# Side-chain swaps in a minibinder against MsrB

The target is peptide methionine sulfoxide reductase MsrB.

Target sequence: MRIVLIAILFVMTTNCSSQGQDKKETQKMNNPYYSRTDTTHLNVSDKEWKKILPEDVYRVARKEGTERPFTGKYWDSEAKGTYYCAVCGNKLFRSTAKFASSCGWPSFFEPVRPNSVNYKPDHSLGMNRIEVECARCDSHLGHIFDDGPEPTGKRFCMNSIVLDFEPDEK

Starting binder sequence: QIVERILRYEDKDKKFEVFEGKNGKYKLVIYDKDGNILKEEEFEERRKLISSMFDLIKEEVKK

All structures here are predicted, and every change in binding is a computer model's assessment of them, not a measurement.

## The binder's helix and first strand

Step 1. Binder V61, near the end of the helix, rests against target P121 and N128. What does V61->Y do?

Prediction: Predicted affinity falls sharply, and the starting sequence remains the working design. The model cannot place the variant reliably on the target, so its contacts are unknown. The tyrosine ring may need more room than this site offers.

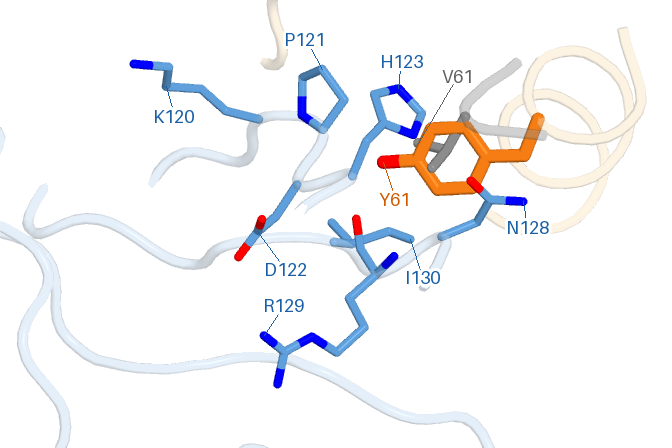
V61->Y laid onto the earlier pose, with the old side chain gray, the new one orange and target residues, including P121, N128 and I130, blue. Here and below, any dashes link polar atoms that lie close in one sampled model; the text follows the consensus of the predictions, so the two can differ.

Step 2. Binder M53, in the helix, makes no lasting contact with the target. How does M53->F fare?

Prediction: Predicted affinity rises greatly, and the swap enters the working design. F53 lies against target Y119, which also gains a contact with binder I57 and loses one with binder L7. The new ring probably fills out a hydrophobic cluster around that tyrosine.

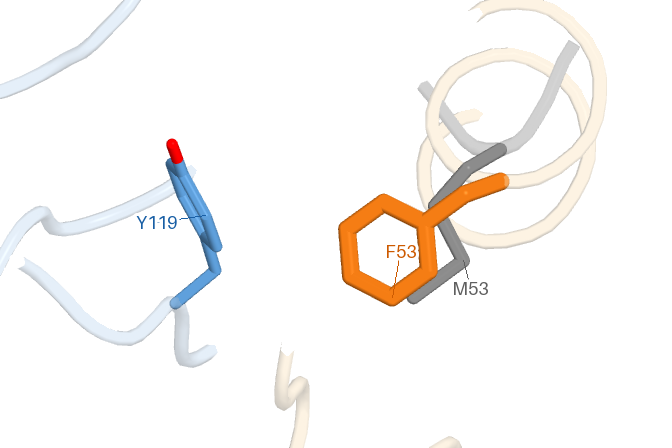
M53->F beside target Y119.

Step 3. In the first strand, binder R8 lies against target N118 and forms a backbone hydrogen bond with target Y119. What follows from R8->E?

Prediction: There is a large fall in predicted affinity, so R8 stays. E8 keeps the backbone bond but loses N118, while binder R47 gains a hydrogen bond to the backbone of target P151. Glutamate may be too short to cover N118, though the reversed charge could also matter.

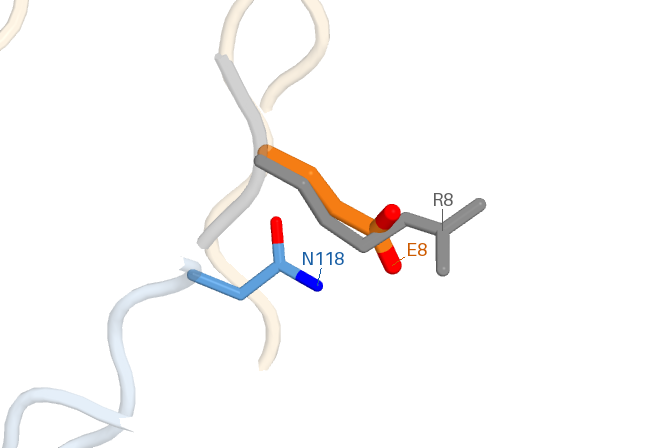
R8->E beside target N118.

Step 4. Binder I6, in the same strand, is hydrogen-bonded to target N115, backbone to backbone. What is the effect of I6->L?

Prediction: Predicted affinity rises, and L6 is carried forward. It makes the same backbone bond, so the contacts do not explain the gain. Leucine branches farther from the backbone and might fit its surroundings more easily.

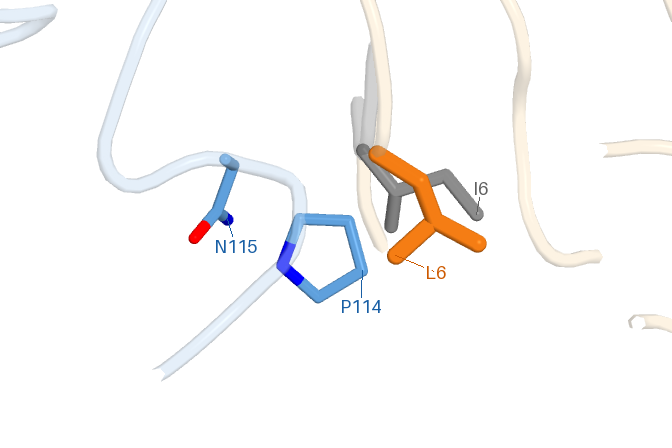
I6->L with target P114 and N115.

## The helix and the second strand

Step 5. Binder K62, at the end of the helix, only grazes target N128. What happens with K62->S?

Prediction: Predicted affinity holds steady, and the working design keeps K62. Serine brushes N128 just as lightly, suggesting that lysine's length and charge add little here.

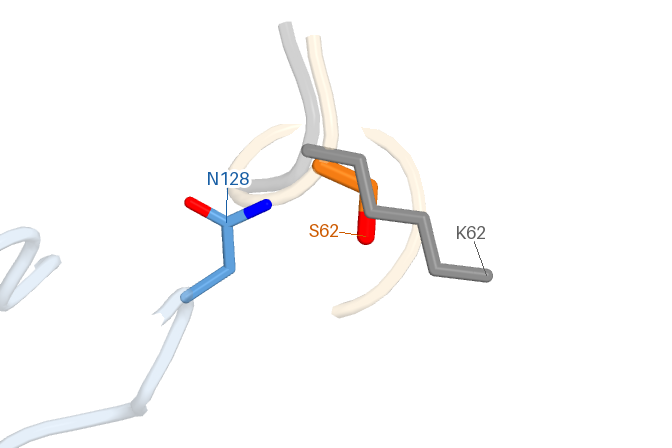
K62->S near target N128.

Step 6. In the working design, helix residue I50 has no consistent target contact. What does I50->M bring?

Prediction: The swap leaves predicted affinity about level and is not kept. Methionine finds no regular partner on the target either, and the two hydrophobic side chains appear interchangeable.

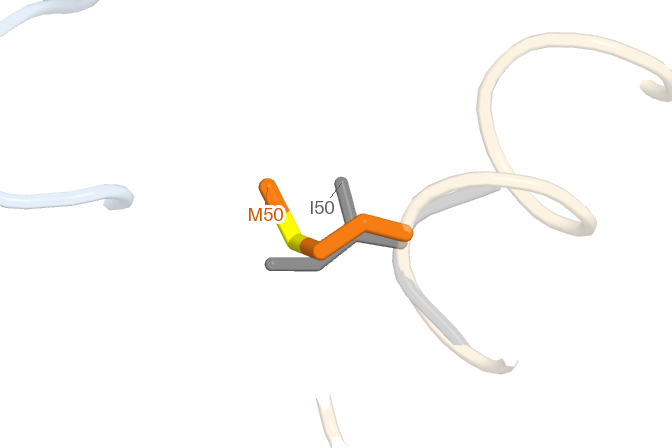
I50->M, with no target residue close enough to draw.

Step 7. Binder G21 sits in the second strand, with no stable contact to the target. How does G21->L compare?

Prediction: Predicted affinity is essentially unchanged, and G21 stays. Leucine adds considerable bulk, but apparently too far from the target to matter.

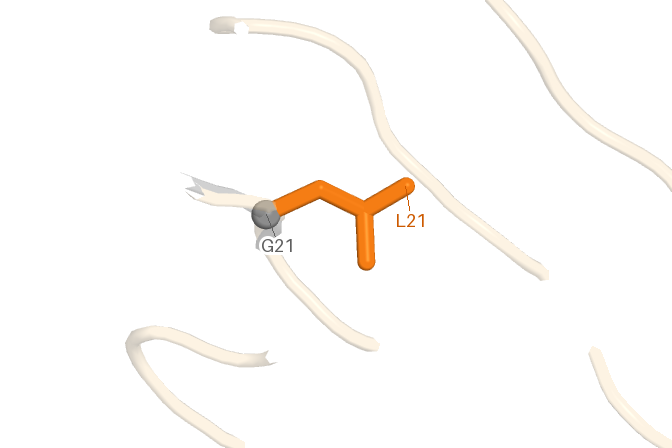
G21->L, with no target residue near enough to show.

## Around target Y119, N128 and P114

Step 8. The backbone of binder E10, in the first strand, forms a hydrogen bond with that of target Y119. What comes of E10->W?

Prediction: Predicted affinity falls, and the swap is dropped. W10 keeps the bond and adds a contact with target K120, so the contacts alone do not account for the loss. The large, rigid ring may be awkward to accommodate at the end of the strand.

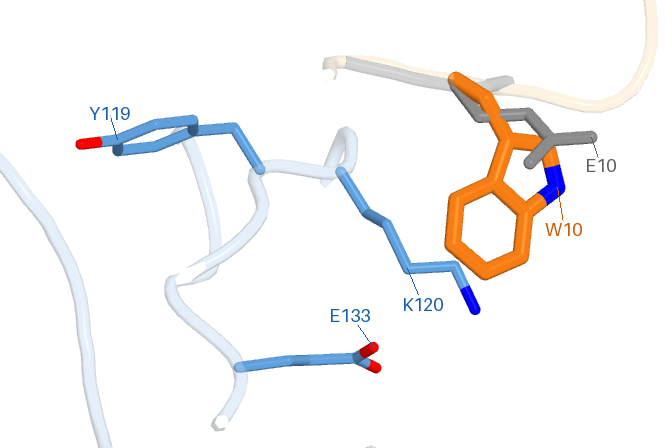
E10->W with target Y119, K120 and E133.

Step 9. Binder V61 now nestles among target P121, N128 and I130. What does V61->R do?

Prediction: Predicted affinity falls steeply, so V61 stays. Arginine forms hydrogen bonds with target N128 and the backbones of N128 and R129, and lies against both residues and I130. However, it leaves P121, and binder I57 loses target Y119, while binder R46 picks up target P114. The long side chain may shift the helix, costing more in hydrophobic packing than the new bonds return.

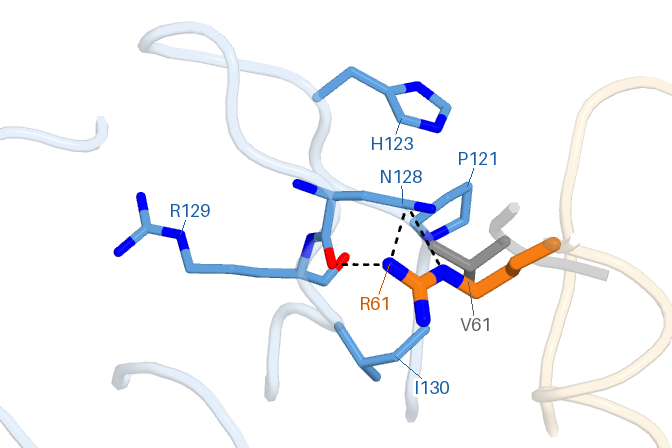
V61->R among target P121, H123, N128, R129 and I130.

Step 10. Binder E10 still meets target Y119 through the backbone. What if its charge is reversed by E10->K?

Prediction: Predicted affinity hardly moves, and E10 is retained. Lysine preserves the backbone bond. Since either charge is tolerated, the loss with tryptophan more likely reflects the ring than the removal of the acid.

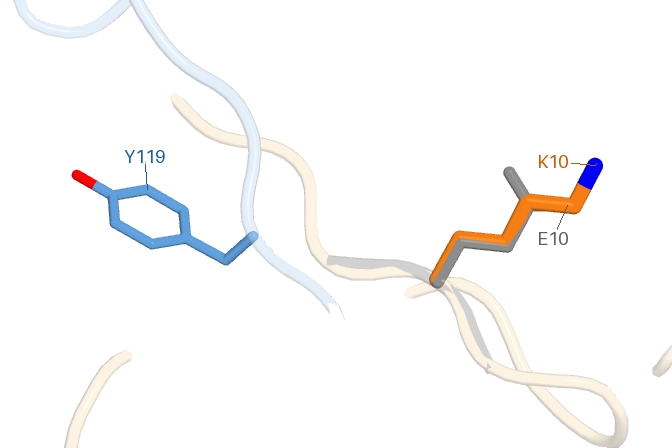
E10->K beside target Y119.

Step 11. Binder L7, in the first strand, leans on target P114. How does L7->E fare?

Prediction: No clear change in predicted affinity results, and L7 stays. E7 touches target P114 and Y119, while binder L6 gains a contact with P114 and loses its backbone bond to target N115. These gains and losses may roughly cancel.

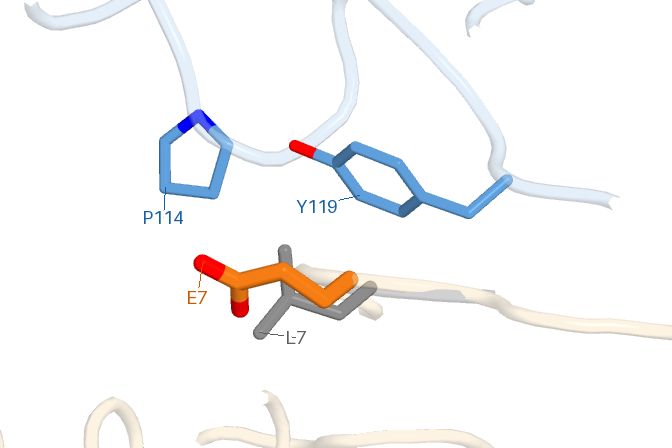
L7->E with target P114 and Y119.

## Along the helix

Step 12. Binder L49 has no persistent contact with the target. What is the effect of L49->A?

Prediction: Predicted affinity rises, and A49 joins the working design. Alanine does not engage the target either, so no direct contact explains the result. A smaller side chain might let the helix settle differently against the rest of the binder.

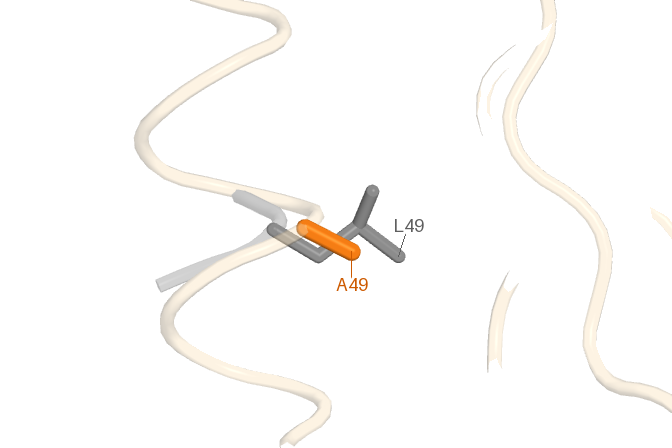
L49->A, with no target residue within drawing distance.

Step 13. Binder R46 makes only glancing contact with target P114. What follows from R46->H?

Prediction: Predicted affinity stays about where it was, and R46 remains. Histidine also just skims P114, so this position probably contributes little to the interface.

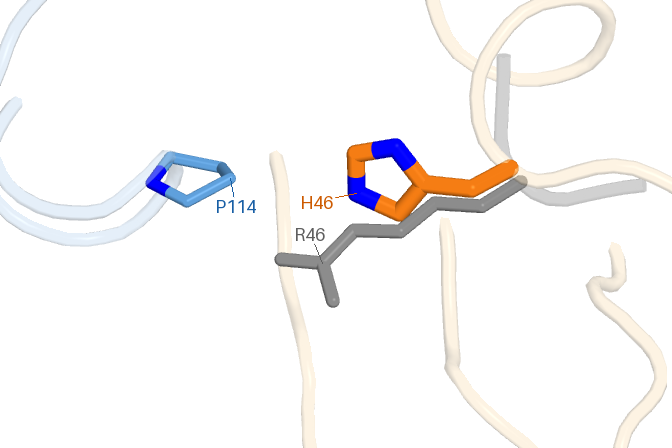
R46->H near target P114.

Step 14. Binder F54 presses against target Y119, I144 and K154. What happens with F54->K?

Prediction: The fall in predicted affinity is large, and F54 is kept. No dependable bound arrangement emerges for the variant. The likely cause is that lysine removes an aromatic ring from a largely hydrophobic patch and brings a positive charge close to target K154.

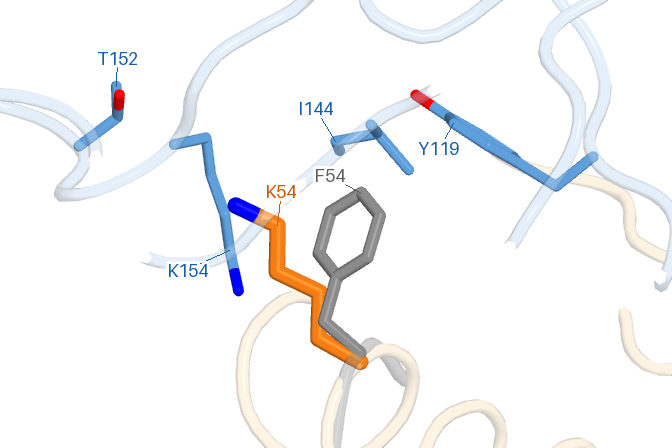
F54->K laid onto the earlier pose, with target Y119, I144, T152 and K154.

## Beside target P114 and P121

Step 15. Binder L7 still rests on target P114. What does L7->F bring?

Prediction: Predicted affinity is much the same, so the swap is not adopted. The ring sits on P114 as leucine does. With glutamate also tolerated, this position seems to have little side-chain preference.

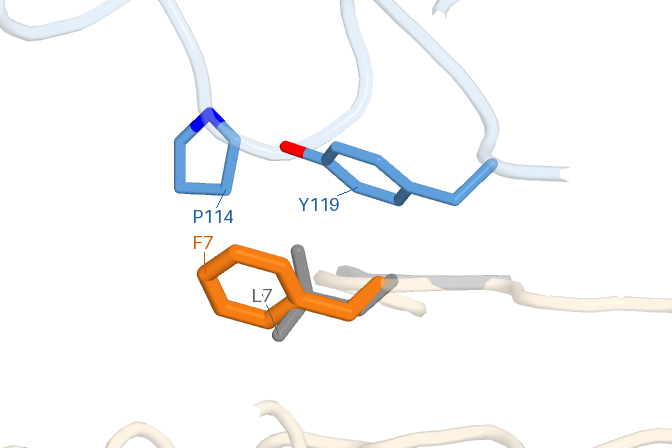
L7->F with target P114 and Y119.

Step 16. Binder V61 touches target P121, N128 and I130, and its backbone forms a hydrogen bond to target H123. How does V61->A compare?

Prediction: Predicted affinity remains level, and the working design keeps V61. Alanine retains the H123 bond and the I130 contact but gives up P121 and N128. Filling this site completely appears to be unnecessary.

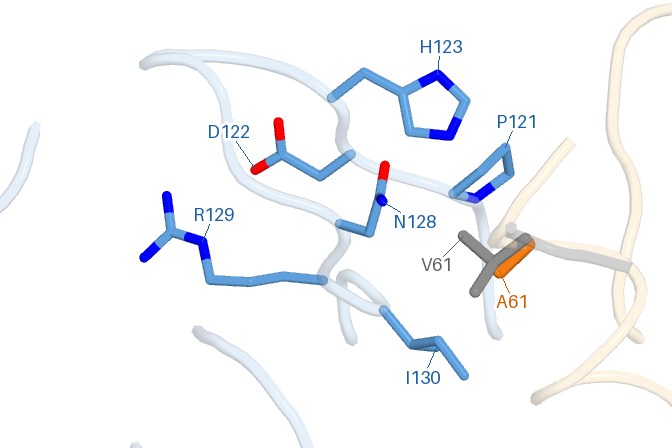
V61->A among target P121, H123, N128 and I130.

Step 17. Binder V61 has those same contacts. What does V61->Y do now that the working design carries L6, A49 and F53?

Prediction: Predicted affinity falls, though less steeply than in step 1, and V61 stays. This time the model places the variant, with Y61 against target P121, N128, R129 and I130 and its backbone still bonded to H123. Taken with alanine and arginine, the result suggests that bulk is costly here even when it adds contacts.

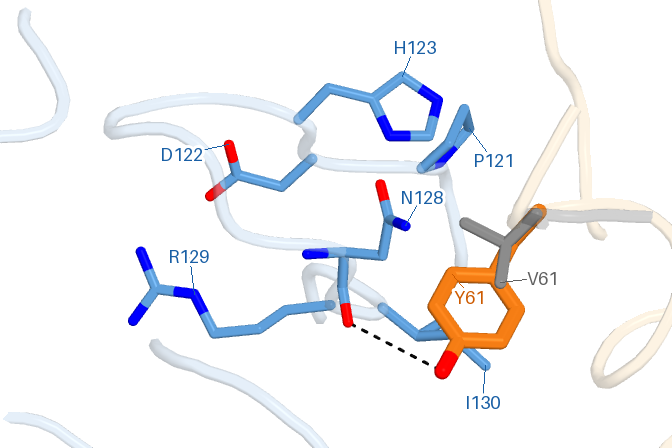
V61->Y among target P121, H123, N128, R129 and I130.

## The whole interface

The best design of the series combines I6->L/L49->A/M53->F. Its predicted affinity is far above that of the start, and its interface is modelled with confidence.

Final binder sequence: QIVERLLRYEDKDKKFEVFEGKNGKYKLVIYDKDGNILKEEEFEERRKAISSFFDLIKEEVKK

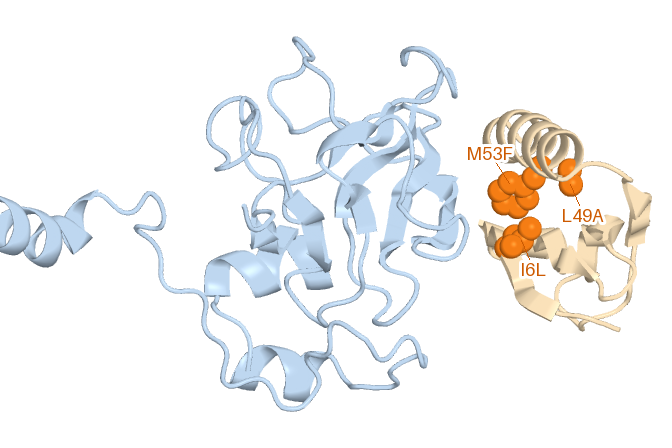
The final complex, with the target pale blue, the binder pale orange and the side chains that differ from the start as orange spheres.

The predictions favor a binder whose first strand pairs with the target backbone, joining binder position 6 to target N115 and positions 8 and 10 to target Y119. Leucine is preferred to isoleucine at 6, and arginine, lying against target N118, is strongly preferred to glutamate at 8. Position 10 accepts either charge.

On the helix, they favor aromatic rings at binder positions 53 and 54 against target Y119, with F54 also reaching target I144 and K154. Position 61 suits a small side chain, valine or alanine, and alanine outdoes leucine at 49 without a direct contact. Binder Y9 and I57 also touch target Y119, and binder K58 forms a salt bridge with target D146, but no swap tests them.

The swaps tried at binder positions 7, 21, 46, 50 and 62 make little predicted difference. The choices to avoid, according to the model, are glutamate at 8, tryptophan at 10, lysine at 54, and large side chains such as tyrosine or arginine at 61.